Researcher: The target is an ArsR family transcriptional regulator from Halobacteria.

Target sequence: MTAGSDLDEITDLLDDPYARDILAETSKEPLSAKMLTQRCEASLPTIYRRIDRLQDHDLLAAHQQIDPGGHHYKTYQARLKRVVISLDSGTYTVEINRTEQGAADRFSDLVEGLR

Starting minibinder: SEAADAQYALMYDYYAAAQDYFGFLEAFAGSQGNPYFAPRIRRARRKLRRLRRRLFATDGPDPELLRQLRDFVRELRRLARRYLRSQ

A model of the two together, with the target as the first chain:
């Protein structure tokens, strides 16, 4: 995709106040979807739609947790650090700086559960 | 309602699990160009897209979609296990 296409995608995403609120809240600490409904004053479908969009753009990471009753659930943490939009000679470029995330770490628990 | 929210969360949980298994398969089995896994990963990608669209087209519980998501997670889990055994 061209830099112009990346610009449209990121500006459309950040224009969404729920997406911004989810990023802001999950940058402070990892939060579950249920916690986000309370923090953002939104319904579960609204929160999950934004979680899915943010994950699609690699701006939100999911982590598996276990509650005191032994039930598994996910928490979400913002990966977004900075967006830099530059204009040079009629061309926009977009740079997105993210927190570090290793693919091996992401799949370690999944692989263990498969064995 | 709380019951409706719980079922919606369960549908999303199965969808998220499908994303995780598919992501694993795409990253490891798909990157190898294996003729057994490649076409199955392509079919799974299309099915994941279809189920995603249905999930986000609803604001509440859908028992048939829940069943389909659960069955799809089982399918992907089996494929991921097959990949690990082939290593």
């Amino acid at each position: 995709m061209t830099a112009g296409s990346d610009l449209d995608e990121i500006t459309d995403l950040l224009d969404d106040p729920y997406a911004r609120d989810i990023l802001a809240e999950t940058s402070k600490e990892p939060l579950s979807a249920k916690m986000l409904t309370q923090r953002c004053e939104a319904s579960l479908p609204t929160i999950y739609r934004r979680i899915d969009r943010l994950q699609d753009h690699d701006l939100l990471a999911a982590h598996q947790q276990i509650d005191p009753g032994g039930h598994h659930y996910k928490t979400y943490q913002a990966r977004l650090k900075r967006v830099v939009i530059s204009l040079d000679s009629g061309t926009y470029t977009v740079e997105i700086n993210r927190t570090e995330q290793g693919a091996a770490d992401r799949f370690s628990d999944l692989v263990e559960g498969l064995r | 309602s709380e019951a409706a929210d719980a079922q919606y969360a369960l549908m999303y949980d199965y969808y998220a699990a499908a994303q995780d298994y598919f992501g694993f398969l795409e990253a490891f089995a798909g990157s190898q160009g294996n003729p057994y896994f490649a076409p199955r990963i392509r079919r799974a990608r299309r099915k994941l897209r279809r189920l995603r669209r249905r999930l986000f087209a609803t604001d509440g519980p859908d028992p048939e979609l829940l069943r389909q998501l659960r069955d799809f997670v089982r399918e992907l889990r089996r494929l991921a296990r097959r990949y690990l055994r082939s290593q």

Modeller: All structures and effects on binding discussed here are computed, not measured.

Researcher: The first round is Y12->W, in the binder's first helix. Say whether it hurts or helps binding.

Modeller: It helps, by prediction. The binder's tyrosine rests against target Y48, while tryptophan keeps that contact and extends to target R49 and D52. Elsewhere, binder Y15 loses its hydrogen bond to target D52, and binder F56 leaves target Y48. The broader ring probably covers enough of the target helix to outweigh those losses. This variant becomes the parent, the design that further changes build on.

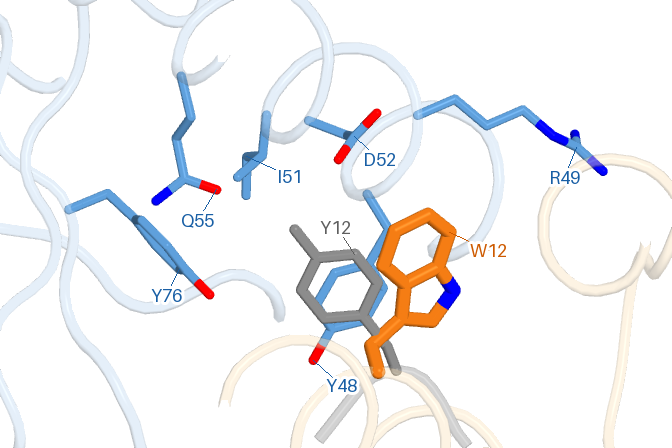
Binder Y12->W, with the old side chain gray, the new one orange, and target residues including Y48, R49 and D52 blue. Throughout, dashed lines are the polar contacts of just the one model drawn; the text follows the consensus of the predictions, so the two can differ.

Researcher: How does Q32->E, farther along that binder helix, look for binding?

Modeller: Unremarkable, with predicted binding about unchanged. Neither glutamine nor glutamate makes lasting contact with the target, so the added charge apparently has no partner there. The parent keeps Q32.

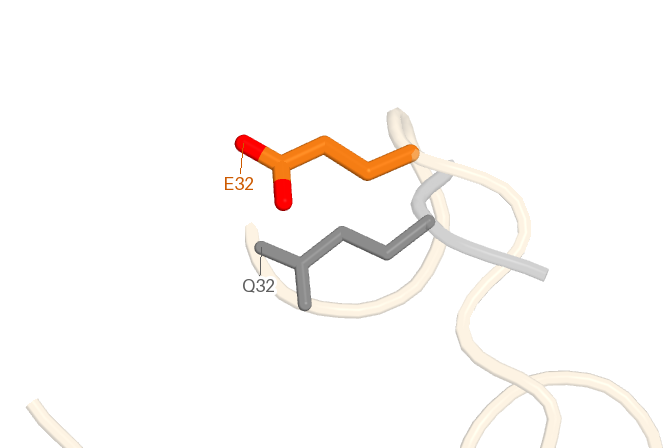
Binder Q32->E, with no target residue near enough to be drawn.

Researcher: Would the binder bind better or worse after W12->L?

Modeller: Far worse, the prediction says. The parent's tryptophan lies across target Y48, R49 and D52, but with leucine the binder has no reliable placement, so I can't describe new contacts. A smaller, branched side chain presumably cannot replace the ring's wide, flat surface. W12 stays.

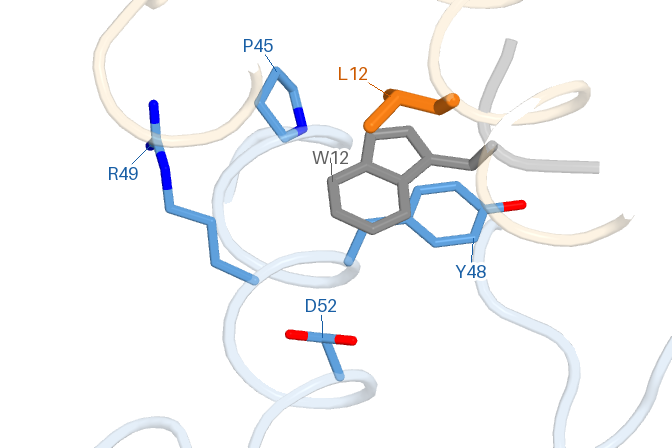
Binder W12->L, shown with target P45, Y48, R49 and D52.

Researcher: In which direction does Q19->K, in the binder's first helix, push binding?

Modeller: Upward, as modelled. Glutamine only grazes target D52, whereas lysine forms salt bridges with target D52 and D56. Those aspartates lie about a helical turn apart, and a positive charge on a long, flexible side chain seems well suited to reaching both. K19 joins W12 in the parent.

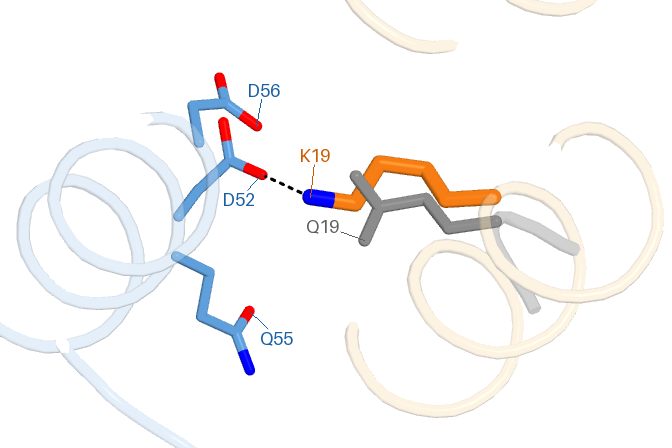
Binder Q19->K beside target D52, Q55 and D56.

Researcher: Tell me whether R81->Y, in the binder's third helix, hurts or helps.

Modeller: It is predicted to hurt badly. The arginine donates a hydrogen bond to the backbone of target L114, and the tyrosine variant settles into no trustworthy bound arrangement. The contacts don't explain so large a drop, and it doesn't prove that hydrogen bond essential. The parent retains R81.

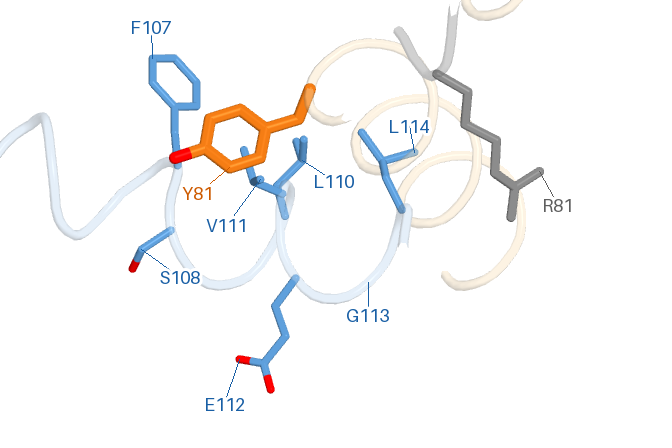
Binder R81->Y, laid onto the parent's pose, near target residues including V111, G113 and L114.

Researcher: How does binding look with D13->F, in the binder's first helix?

Modeller: Much the same, in the computation. Aspartate hardly reaches target K74, while phenylalanine sits against target Q64, H72 and K74. These neighbours are polar or charged and may offer little reward for a hydrophobic ring. Added contact need not improve a design, and the parent keeps D13.

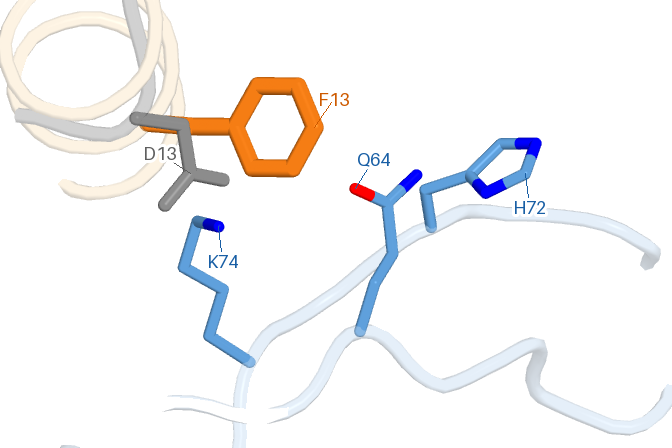
Binder D13->F with target Q64, H72 and K74.

Researcher: Would binding be better or worse with W12->D in the binder?

Modeller: Much worse is the expectation. Where tryptophan covers target Y48, R49 and D52, aspartate leaves the binder without a dependable docking position. It removes the large ring and would put a negative charge near target D52. Leucine also fares badly without any charge, so losing the ring is the likely common cause. W12 remains.

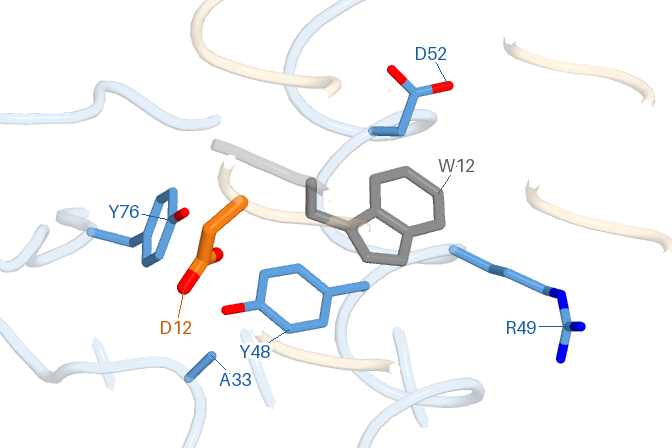
Binder W12->D, superimposed on the parent's pose, with target residues including Y48, R49 and D52.

Researcher: This round combines Y8->I, A9->Y and F24->W in the binder's first helix. Which way do they push binding?

Modeller: Downward, by prediction. Binder I8 holds on to target L44 and P45 but lacks the old tyrosine's contact with target Y48. Binder Y9 meets target Y48 as alanine does, and binder W24 meets target F107, L110 and V111 as phenylalanine does.

Elsewhere, target D52 trades binder W12 for binder Y15, and binder R52 gains a salt bridge to target D56. The larger side chains may disturb the fit, but no single change can be blamed. None is kept.

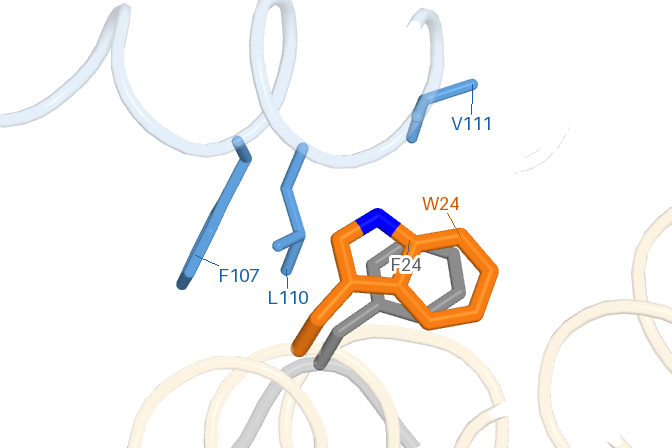
Binder F24->W against target F107, L110 and V111.

Researcher: Say whether the binder is hurt or helped by Y8->P, A57->W and R81->Y together.

Modeller: Hurt severely, in computed binding. Proline gives up the tyrosine's hold on target L44, P45 and Y48. Binder W57, in the second helix, only brushes target R49, like the alanine before it. Binder Y81 merely skims target L114, without arginine's hydrogen bond.

Binder D5, A9 and W12 lose contacts too, although binder D13 and Y15 gain hydrogen bonds. Proline tends to disrupt helices, but R81->Y is already very damaging alone, so I can't apportion the loss. The parent stands.

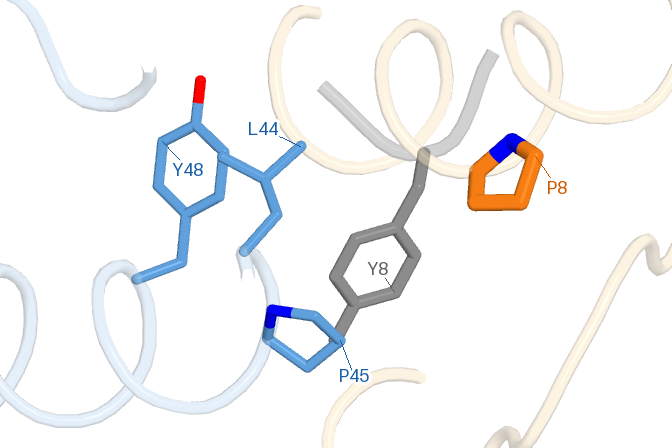
Binder Y8->P near target L44, P45 and Y48.

Researcher: How does the binder's Y8->E look by itself?

Modeller: Very poor; modelled binding deteriorates sharply. Tyrosine nestles against target L44, P45 and Y48, whereas glutamate scarcely meets P45. Binder D5, A9 and W12 lose their respective contacts with target L44, Y48 and D52, despite new hydrogen bonds from binder D13 and Y15. I infer that a charged group is a poor cover for this largely nonpolar patch. Y8 stays.

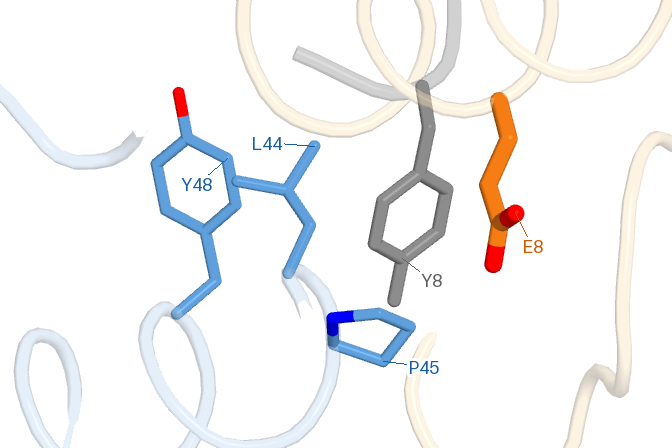
Binder Y8->E alongside target L44, P45 and Y48.

Researcher: Would the binder bind better or worse after A9->L, next door?

Modeller: Far worse, according to the prediction. Alanine tucks against target Y48, but leucine contacts target L44 instead. Binder D5 comes off target L44, binder Y8 off target Y48, and binder W12 off target D52. Gains elsewhere, including a salt bridge from binder D20 to target K74, don't compensate. Alanine's small size probably lets the helices sit close enough for its neighbours to engage. The parent keeps A9.

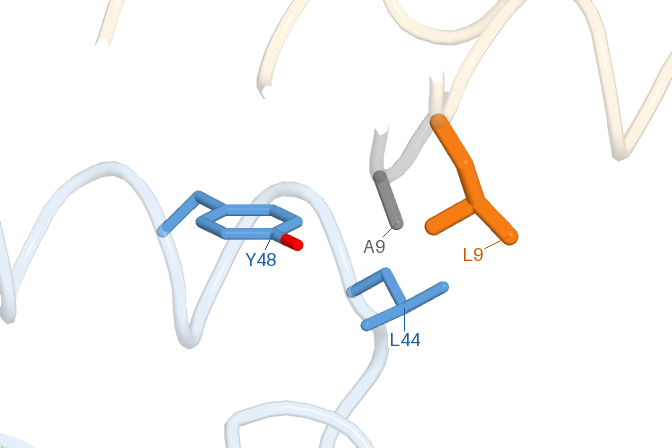
Binder A9->L with target L44 and Y48.

Researcher: In which direction does L84->V, in the binder's third helix, move binding?

Modeller: Nowhere much; predicted binding stays put. Both leucine and valine lean on target V111 and L114, so the shorter hydrophobic side chain seems adequate. With no advantage to the change, L84 remains.

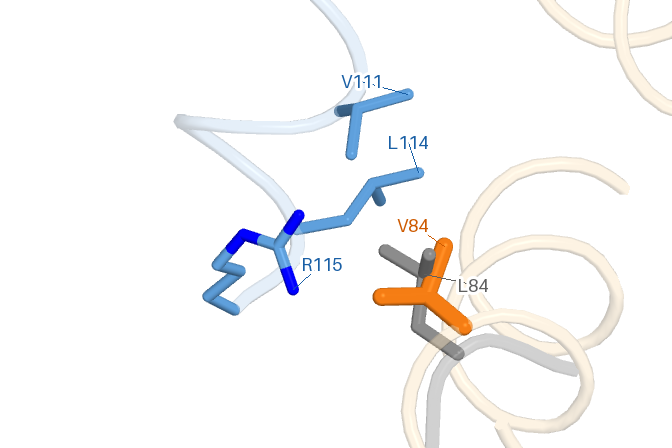
Binder L84->V near target V111, L114 and R115.

Researcher: Does Y8->M in the binder hurt or help?

Modeller: It hurts, as computed. Methionine preserves the tyrosine's contacts with target L44 and P45 but misses target Y48, which binder A9 also loses. Binder D5 picks up a salt bridge with target K34. A nonpolar side chain costs less than glutamate here, but apparently isn't enough when contact with target Y48 slips. The change is set aside.

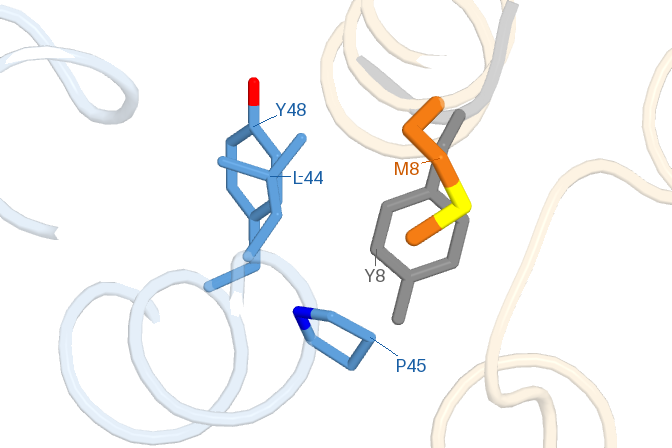
Binder Y8->M beside target L44, P45 and Y48.

Researcher: How does R81->W, on the binder's third helix, look for binding?

Modeller: Neutral, with little difference expected. Arginine's hydrogen bond to the backbone of target L114 gives way to tryptophan resting against that residue. Nonpolar contact may make up for the bond, though the contacts don't reveal why tyrosine fares so much worse. The parent still carries R81.

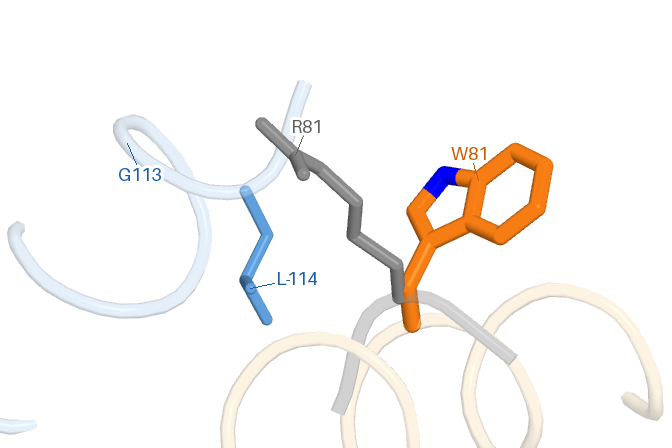
Binder R81->W next to target G113 and L114.

Researcher: Would the binder do better or worse with Y15->L, F24->M and F28->T, all in its first helix?

Modeller: Better, in predicted binding. Binder L15, like the tyrosine, only grazes target D52. Binder M24 keeps the phenylalanine's contacts with target F107 and L110 but drops V111, and binder T28 still meets target F107.

The gains appear elsewhere: binder K19 hydrogen-bonds to the backbone of target D52, binder D20 settles against target L110, and binder R52 forms a salt bridge with target D56. Trimming bulky rings may let the binder seat more comfortably, though the credit belongs to the set. All three changes enter the parent.

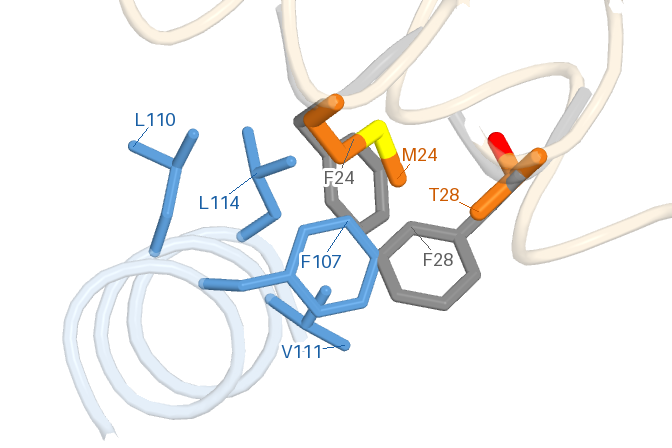
Binder F24->M and F28->T with target F107, L110, V111 and L114.

Researcher: Which way does binding go with Y21->V and M24->V in the binder's first helix, plus T58->W in a loop?

Modeller: Down, the prediction says. Binder Y21 lies against target L110 and L114, and binder M24 against target F107 and L110, while each valine just brushes L110. Binder T58 is marginally in touch with target P45 and R49, and tryptophan only with R49; binder D59 gains contact with target P45. The valines plausibly fall short of the hydrophobic patch, but their effect can't be separated from the loop change. The parent is unchanged.

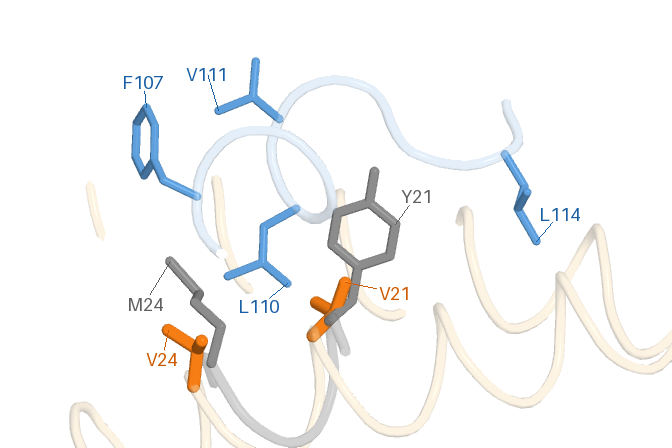
Binder Y21->V and M24->V facing target F107, L110, V111 and L114.

Researcher: Say whether Y8->I alone hurts or helps the binder.

Modeller: Neither; modelled binding is similar. Here isoleucine reaches target L44, P45 and Y48, just as tyrosine does. Binder F56 gains contact with target R53 and binder T58 a backbone hydrogen bond to target R49, while binder K19 loses its bond to the backbone of target D52.

This suggests a ring is dispensable if the whole patch stays covered. In the earlier combined round isoleucine misses target Y48, but both the parent and the accompanying changes differ. Y8 stays.

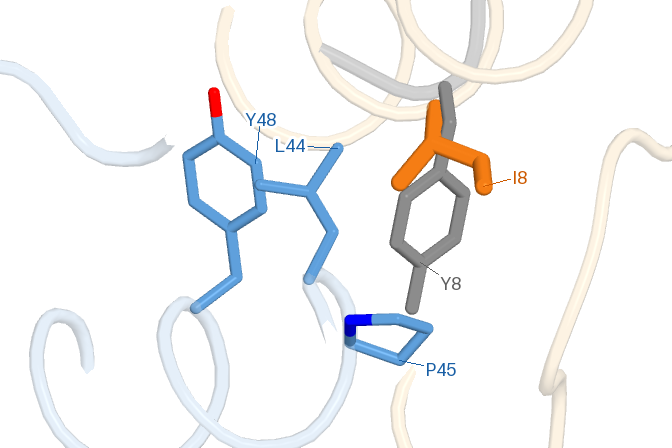
Binder Y8->I against target L44, P45 and Y48.

Researcher: Which design ranks best overall?

Modeller: The one carrying Y12->W, Y15->L, Q19->K, F24->M and F28->T. It is predicted to bind far better than the start, with a confidently modelled interface.

Its sequence: SEAADAQYALMWDYLAAAKDYFGMLEATAGSQGNPYFAPRIRRARRKLRRLRRRLFATDGPDPELLRQLRDFVRELRRLARRYLRSQ

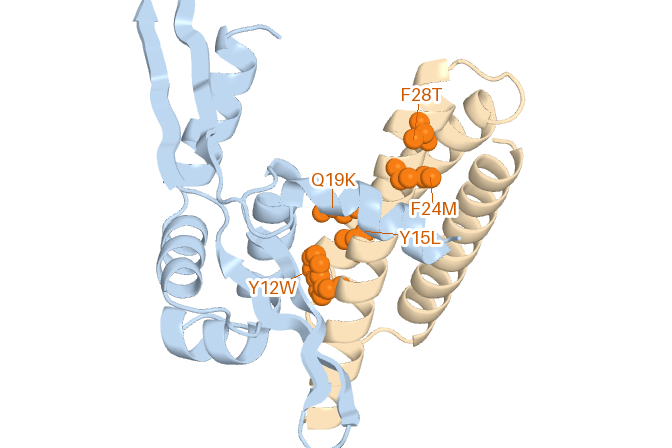
The whole final complex, with the target pale blue, the binder pale orange and the side chains that differ from the start as orange spheres.

Researcher: What does this target want from a binder?

Modeller: Along the target helix from L44 to D56, the predictions favor close packing followed by complementary charge. Binder position 8 needs an uncharged side chain covering target L44, P45 and Y48, as tyrosine does and isoleucine can. Small alanine suits binder position 9, and broad tryptophan position 12. Positive binder K19 and R52 pair with target D52 and D56, while binder F56 and D59 engage target R49.

On the target's hydrophobic patch of F107, L110, V111 and L114, they favor mostly nonpolar contact from binder Y21, M24, T28, A80 and L84, with binder R77 and R81 alongside target L114. Bigger isn't always better, since binder L15, M24 and T28 together outrank the aromatic residues they replace.

In the binder, the predictions argue against leucine or aspartate at 12, leucine at 9, glutamate or methionine at 8, and tyrosine at 81. Proline at 8 and short valines at 21 and 24 also look best avoided, though that evidence comes only from combined changes.